Scientist: The target is cytokinin riboside 5'-monophosphate phosphoribohydrolase from Robiginitomaculum sp., or possibly one domain of it: MPKQRSVCVFCGSRDGTSPAYAELALQFGQEVARRKLRMVYGGGGIGLMGIAARAARRGKAQVLGIIPGFLSTDEVAFDDCELEIVDTLHERKARMAMESAGFVVLPGGIGTMEEVIEVLSWYNLGLFPMKTVFLDNNGYWDPFFALLEHSIKEGFTSESLRGQALRAQTPDKALDLLGL

The starting design is a 65-residue minibinder: SRDALLRRQSVREFVALIQEFYQEMREAAPSDGARREAIRRKYQGLRDALLRAYWRKHLGLELPQ

Computed backbone of the complex, before any changes:
């Protein structure tokens, strides 16, 4: 019997400086629900994390939040979802990956960048087969991609990374690229 | 619960598999392409088995190709 497929989202614990970030996170949560997908995410209730998770829940999507116990206060754990407590950040990322058919990366800061770099590293090494799509509609990720390209040109990063980090400007296209 | 315990055990196995892969790759000479490819194939197989079992048992789904 077919079961509900899941998409994992990485995104900021802050809203950023433009309402466009919050608007995109809202639209992403809505599209997850429209497609009857389950959202897997870090379990926090603040910033873009909270906006995406609440939007998915308002649309009746299942949401799995995965949060280490030692961060549940700082990230204001979201309780209107299935919330799973893990012991370490490594277990958080591993569980998020193991539950998901692919990754979408919304705007976010250093923590979001750390998460996505590890997933790209796993994919590049053949350790995890799922695709990753960066989702922004105003070029937020352009400087990140410029840095990645620079590291390839300077001989530090494999050219194969160019085929792993996909980009989309809308939630609809991002989920299409994941085959979801 | 027993299901929650089994999920935590599977997650720890996946983390350990990743760590073992990094260790073997660190020990292989960068120029030894054959050894490095053998390591990748070994851990791709182990990862496939672990993820397929996890998806079947806990998600009720088959891992996509």

Where does it sit?

Colleague: Its two helices cover a greasy patch formed by target Met98, Trp122, Leu125, Leu127 and Phe128, bordered by charged Glu91, Arg95 and Glu99. All structures and outcomes here are computed predictions, with no experimental measurement behind them. Mutations are always in the binder, and each trial is compared with the template, the best design so far.

Scientist: The first trial has Arg47→Ser and Trp55→Phe in helix 2, with Leu61→Arg and Pro64→Tyr in the tail. What happens?

Colleague: Computed binding goes up, making this the template. Ser47 keeps a hydrogen bond to the target's Leu127 backbone but gives up Gly126 and Pro129. Phe55 retains only Met130 of tryptophan's partners, and Arg61 lies against target Arg5, as leucine did, despite the like charge. Tyr64 adds packing on Pro129. Rings stack well on proline, so that may help, though no mutation is isolated.

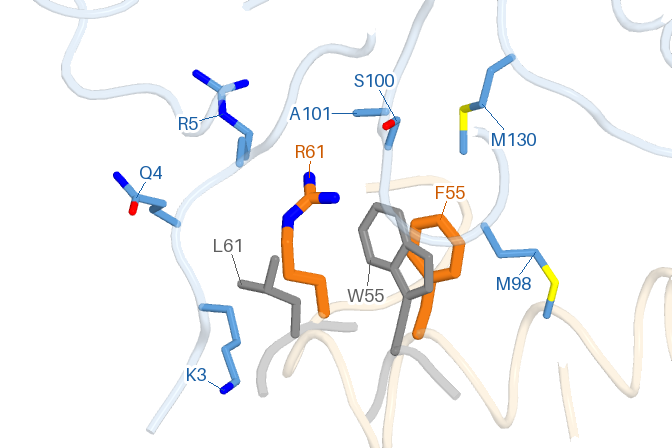
Trp55→Phe and Leu61→Arg near target Arg5, Met98 and Met130, with old side chains gray, new ones orange and target residues blue. Throughout, dashed lines are the polar contacts of just the one model drawn; the description keeps to bonds found in a majority of the models.

Scientist: Next come Leu6→Glu, Ser10→Ala, Leu17→Met and Tyr22→Trp, all in helix 1.

Colleague: The modelled interface improves, and all four carry forward. Position 6 stays clear of the target, position 10 still grazes Met98, and position 17 loses a faint touch on Leu127. Trp22 offers target Leu125 a broader ring, while binder Phe14 gains Phe128. Better hydrophobic packing or alanine's preference for helices could contribute.

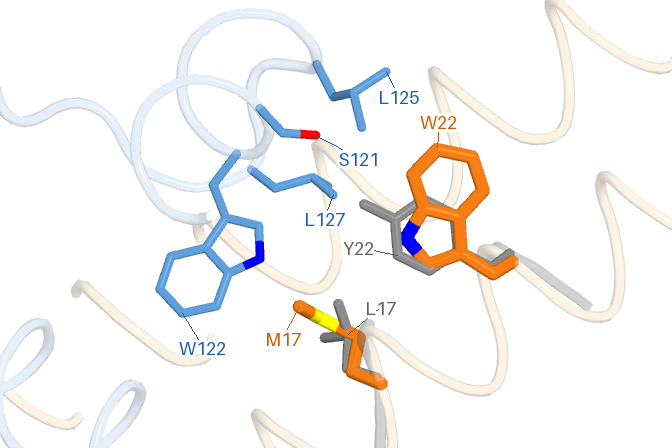
Tyr22→Trp and Leu17→Met beside target Trp122, Leu125 and Leu127.

Scientist: What about Arg8→Asn, Val15→Thr, Ser47→Thr and Leu63→Phe?

Colleague: Computed binding goes down sharply. No reliable placement emerges, so only the old contacts offer clues. Arg8 hardly reaches the target, but Val15 rests on its His90 and Glu91, Ser47 on Leu127, and the tail's Leu63 on Pro129. Added polarity at 15 or bulk at the other two might disturb that fit.

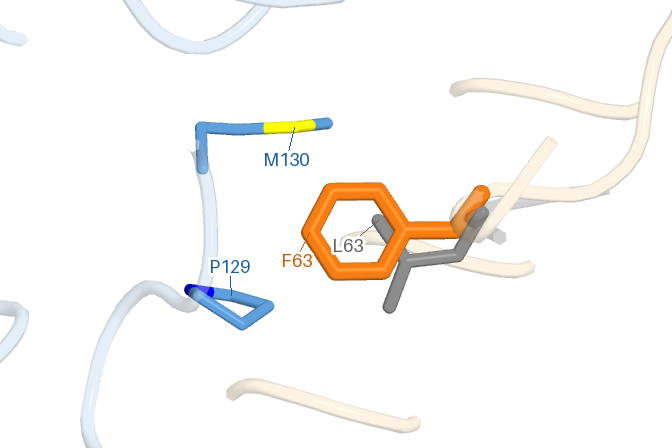
Leu63→Phe beside target Pro129 and Met130.

Scientist: And Arg7→Leu and Phe14→Thr in helix 1, with Leu51→Phe in helix 2?

Colleague: These are strongly disfavored by the calculation, which leaves the binder's position uncertain. Leucine cannot keep Arg7's salt bridge to target Glu99, and threonine is too small to span Met98, Trp122 and Phe128 as Phe14 does. A ring at 51 might also crowd Phe128.

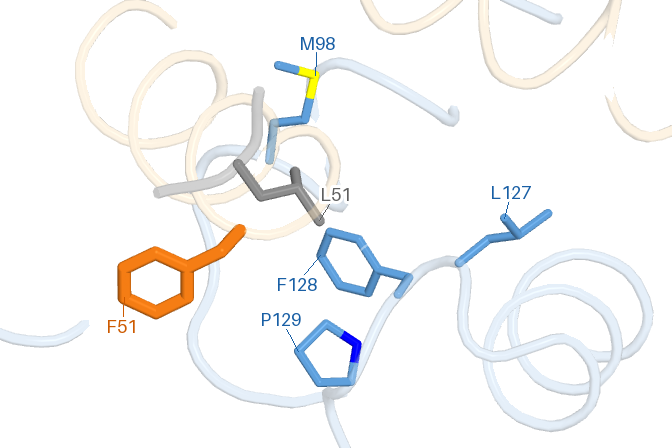
Leu51→Phe, overlaid on the earlier pose, near target Met98, Leu127 and Phe128.

Scientist: How do Val11→Met, Ile18→Val and Gln44→Met fare?

Colleague: The design is far inferior by the score and has no dependable pose. In the template, Val11 nestles among target Glu91, Ala94, Arg95 and Met98, where methionine may be too long. Valine shortens Ile18's reach toward Trp122 and Leu127, and Met44 lacks the amide for hydrogen bonding to Leu125's backbone.

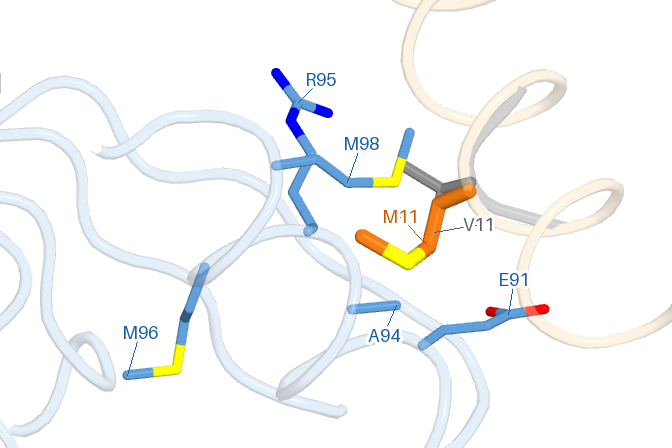
Val11→Met, superimposed on the earlier pose, among target Glu91, Ala94, Arg95 and Met98.

Scientist: Suppose we take Trp22→Tyr, Ser47→Arg and Phe55→Gly.

Colleague: The modelled interface deteriorates badly. Tyr22 adds hydrogen bonds to target Glu118 and Trp122, and Arg47 keeps the bond to Leu127's backbone. But Gly55 loses Met130, the binder shifts, and its Arg7 loses the salt bridge to Glu99. Since the other two mutations restore starting residues, I suspect glycine, which removes packing and tends to loosen helices.

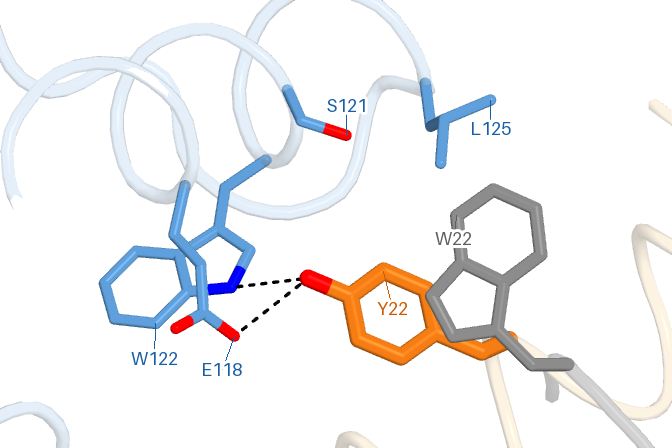
Trp22→Tyr near target Glu118, Trp122 and Leu125.

Scientist: What of Phe55→Tyr, with Leu63→Ile and Gln65→Phe in the tail?

Colleague: Computed binding goes down a long way. Tyr55 keeps target Met130, adds Met98 and hydrogen bonds to Ser100's backbone. Ile63 lets go of Pro129, which Phe65 picks up. Meanwhile binder Ile18 loses Trp122, and Arg61 loses Lys3 and Arg5. Those losses may outweigh the local gains.

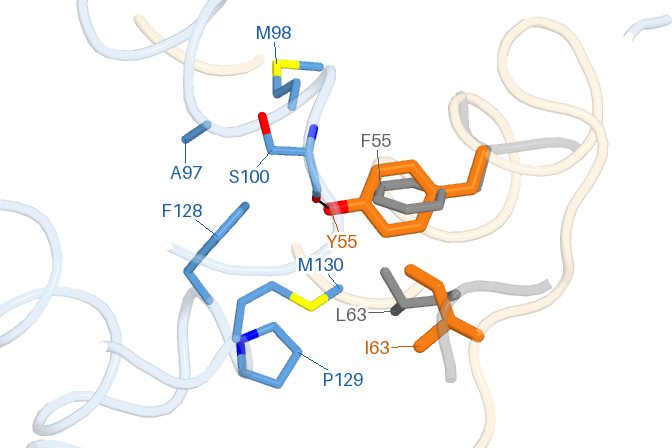
Phe55→Tyr and Leu63→Ile near target Met98, Ser100, Pro129 and Met130.

Scientist: Then Phe14→Thr, Gln44→Met, Leu59→Met and Arg61→Ala?

Colleague: The calculation heavily disfavors them and settles on no clear arrangement. Again the central ring at 14 and the amide at 44 disappear. Leu59, late in helix 2, normally packs on target Glu99, while Arg61 leans on Arg5, which alanine would struggle to reach. The blame cannot be divided.

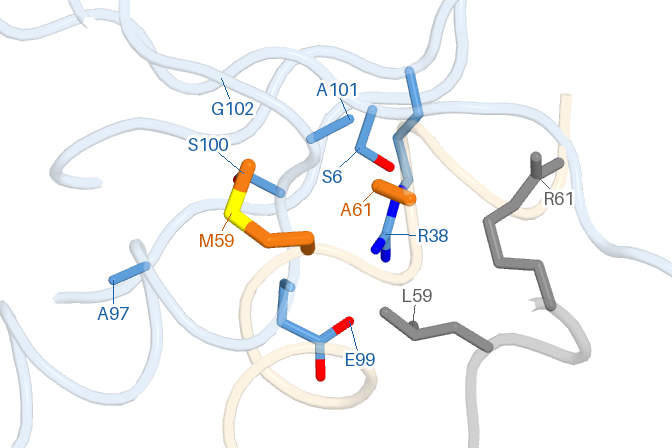
Leu59→Met and Arg61→Ala, placed on the earlier pose, near target Arg38, Glu99 and Ser100.

Scientist: Consider Val11→Arg, Val15→Asn, Leu59→His and Gln65→Glu.

Colleague: Computed binding goes down steeply, with no trustworthy complex. Both valines provide compact nonpolar contact with the target helix around Glu91. Arginine at 11 would bring bulk and positive charge beside target Arg95, and asparagine makes 15 polar. His59 alters the packing on Glu99, whereas Gln65 has no lasting contact to lose.

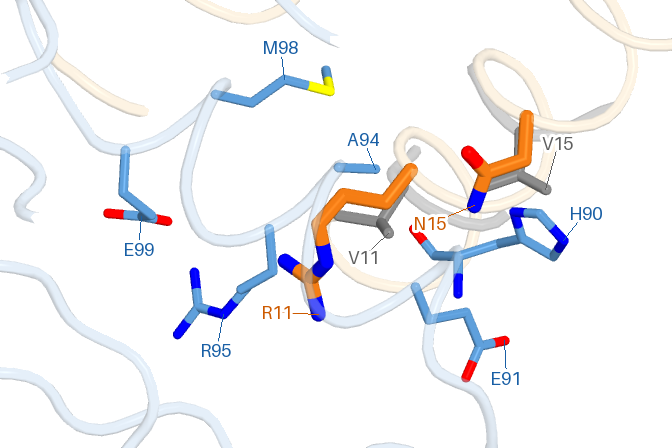
Val11→Arg and Val15→Asn facing target His90, Glu91 and Arg95.

Scientist: And Val11→Thr, Val15→Ala, Ile18→Gln and Tyr64→Phe?

Colleague: By the score this is much inferior, and its docking is unresolved. Three successive turns of helix 1 lose hydrophobic surface, plausibly loosening their hold on target Ala94, His90 and Trp122. Phe64 keeps a ring for Pro129, so it seems a less likely cause.

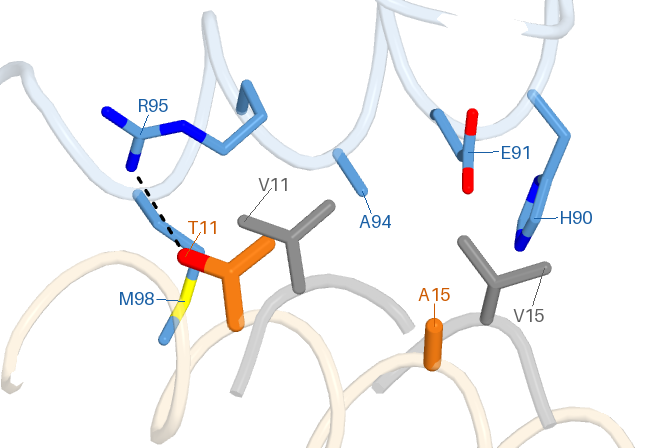
Val11→Thr and Val15→Ala near target His90, Glu91, Ala94 and Met98.

Scientist: Where do Arg7→Asp, Ala10→Val, Leu51→Ile and Gly60→Gln lead?

Colleague: The modelled interface deteriorates severely, leaving no credible pose. Asp7 would repel target Glu99, which arginine attracts. Isoleucine branches closer to the backbone than Leu51 and may meet Phe128 differently. Ala10 only brushes Met98, and Gly60 the target's N-terminus, so their contacts explain little.

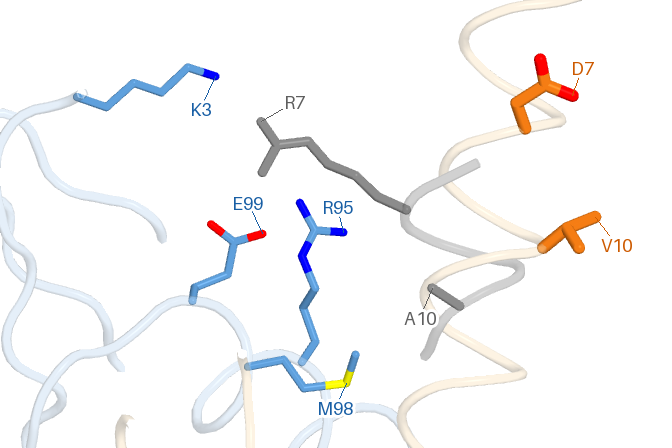
Arg7→Asp and Ala10→Val, laid over the earlier pose, near target Arg95, Met98 and Glu99.

Scientist: What happens with Ile18→Leu, Leu59→Glu, Arg61→Leu and Leu63→Phe?

Colleague: They are greatly disfavored by the calculation, and the binder cannot be placed reliably. Glu59 would put negative charge against target Glu99. Leu18 and Phe63 reshape the packing on Trp122 and Pro129, respectively. Leu61 restores a starting residue that already touches Arg5, making it a weaker suspect.

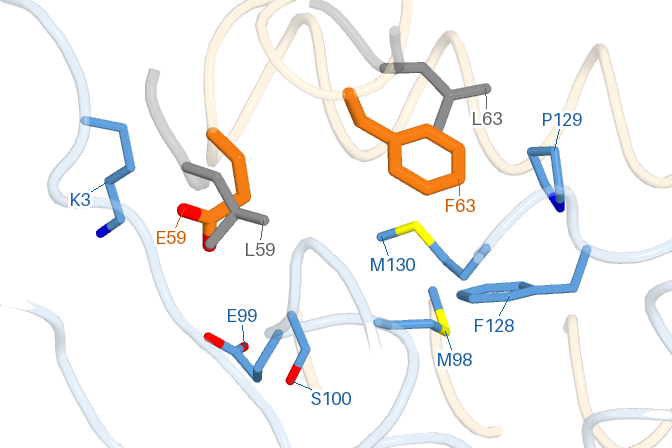
Leu63→Phe and Leu59→Glu near target Lys3, Glu99 and Pro129.

Scientist: How about Phe14→Tyr, Gln44→Ala, Leu63→Phe and Tyr64→Leu?

Colleague: Computed binding goes down markedly, without a convincing pose. Tyr14 would carry a hydroxyl into the target's greasy Met98, Trp122 and Phe128 cluster, perhaps with no partner to replace water. Ala44 cannot hydrogen bond to Leu125 through its side chain, and both tail residues on Pro129 change shape.

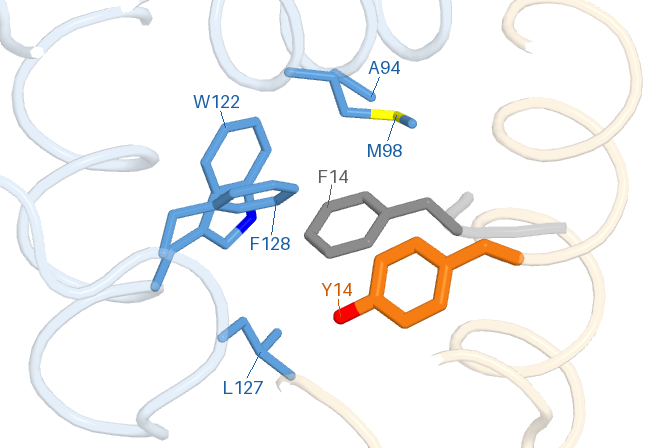
Phe14→Tyr among target Met98, Trp122 and Phe128.

Scientist: Take Arg7→Pro, Ile18→Ala, Tyr43→Phe and Leu59→Lys.

Colleague: This is vastly inferior by the score, with its placement in doubt. Proline removes the salt bridge to target Glu99 and may kink helix 1, while Ala18 would leave a gap beside Trp122. Tyr43, in helix 2, only skims Leu127. Lys59 could in principle pair with Glu99, but any benefit is hidden.

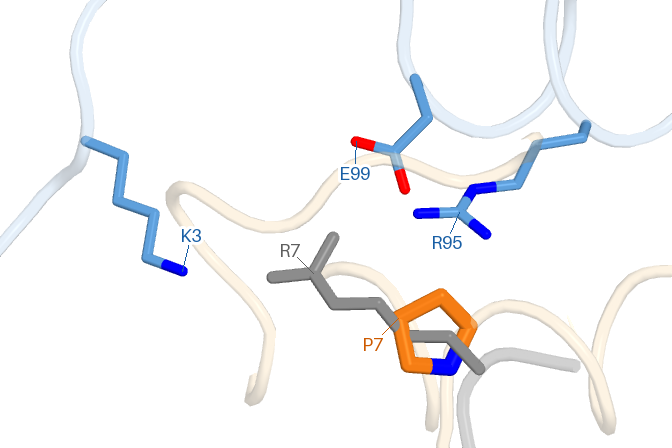
Arg7→Pro, mapped onto the earlier pose, near target Lys3, Arg95 and Glu99.

Scientist: And Arg7→Gly, Arg12→Ala, Gln19→Ser and Phe55→Tyr?

Colleague: The modelled interface deteriorates drastically, and no firm pose remains. Helix 1 gives up both salt-bridging arginines: Arg7, paired with target Glu99, and Arg12, paired with Asp87 and Glu91. That looks more consequential than shortening Gln19, which scarcely meets His90, or adding a hydroxyl by Met130.

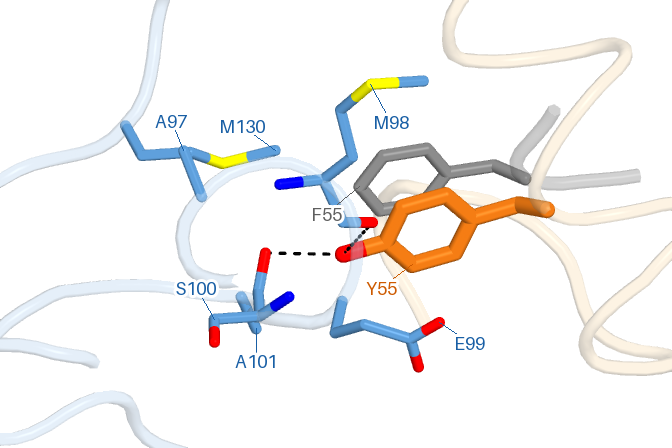
Phe55→Tyr near target Met98, Ser100 and Met130.

Scientist: What do Ile18→Trp, Leu59→Ala, Leu63→Phe and Gln65→Glu give?

Colleague: Computed binding goes down heavily, again without a secure placement. Tryptophan may overfill Ile18's space against target Trp122 and Leu127, while Ala59 offers Glu99 less packing. Phe63, at Pro129, keeps appearing in unplaced designs, though never alone. Glu65 changes an end that has no stable contact.

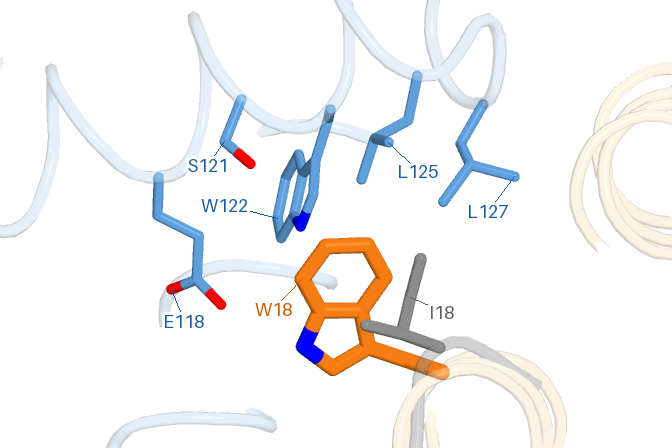
Ile18→Trp beside target Trp122, Leu125 and Leu127.

Scientist: Now Leu46→Arg, Ala49→Val and Leu50→Ile, all in helix 2?

Colleague: They are favored by the calculation and become the template. Positions 46 and 49 stay off the target, and 50 still just grazes Met98. Nearby, binder Leu51 regains packing on Met98 and Tyr54 its hydrogen bond to Arg95, although Arg61 loses its bond to Lys3's backbone. The effect seems indirect, perhaps a subtle resettling of the helix.

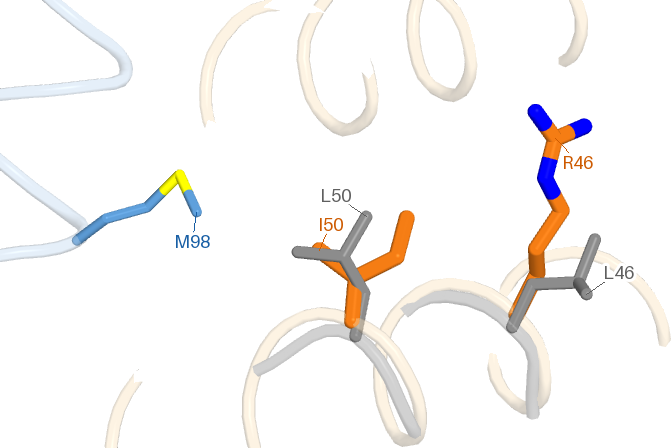
Leu50→Ile and Leu46→Arg with target Met98.

Scientist: What about Ile18→Met, Glu20→Gln, Phe55→Tyr and Arg61→Gln?

Colleague: Computed binding goes down, so the template stays. Met18 preserves contact with target Trp122 and Leu127, and position 20 remains off the interface. Tyr55 adds Met98 and hydrogen bonds to the Ala97 and Ser100 backbones. Gln61 trades Arg5 for a bond to Lys3's backbone. These contacts do not explain the decline, and extra hydrogen bonds evidently guarantee nothing.

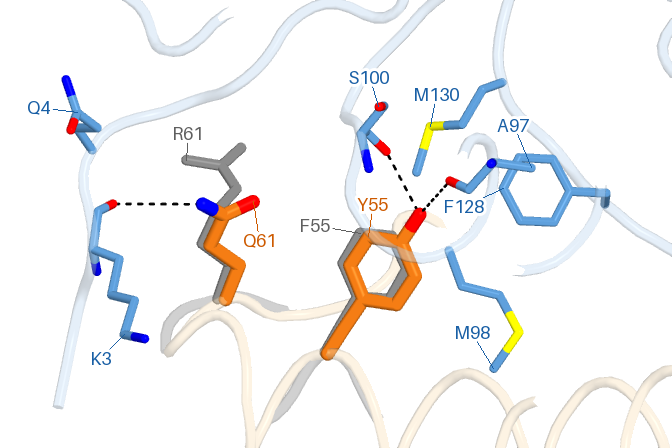
Phe55→Tyr and Arg61→Gln near target Lys3, Ala97, Ser100 and Met130.

Scientist: Which design is best overall?

Colleague: The one combining the mutations of trials 1, 2 and 17. It is far superior to the start by the score, and its interface is predicted with confidence: SRDALERRQAVREFVAMIQEFWQEMREAAPSDGARREAIRRKYQGRSDVILRAYFRKHLGRELYQ

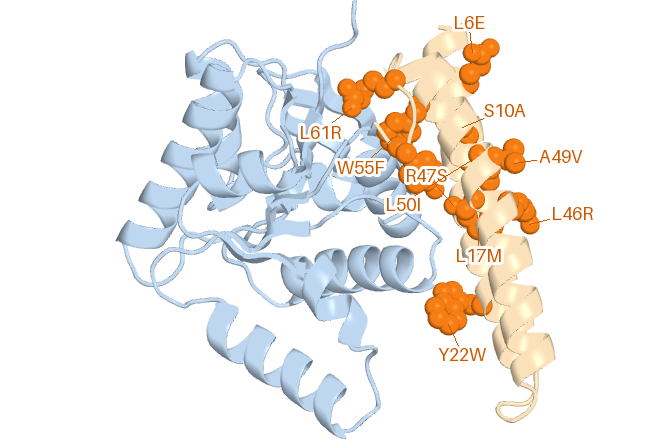
The final complex, with the target pale blue, the binder pale orange and side chains that differ from the start as orange spheres.

Scientist: So what does this target want from a binder?

Colleague: The predictions favor a closely fitted hydrophobic stripe on helix 1: compact valines at 11 and 15 against the target helix around Glu91, phenylalanine at 14 on Met98 and Trp122, isoleucine at 18, and aromatic rings at 21 and 22 over Leu125. At the edge, Arg7 and Arg12 supply positive charge for target Glu99, Asp87 and Glu91.

On helix 2, they favor polar Gln44 and Ser47 for the target backbone at Leu125 and Leu127, Leu51 on Met98 and Phe128, Tyr54 bonding to Arg95 and Glu99, Phe55 on Met130 and Leu59 on Glu99. In the tail, Leu63 and Tyr64 cover Pro129.

They weigh against resizing the stripe or making it polar, removing those arginines, putting acids opposite Glu99, and placing glycine or proline at helical contacts. Tyrosine at 55 and phenylalanine at 63 appear only in disfavored designs. Since mutations always come in groups, each of these preferences is an inference.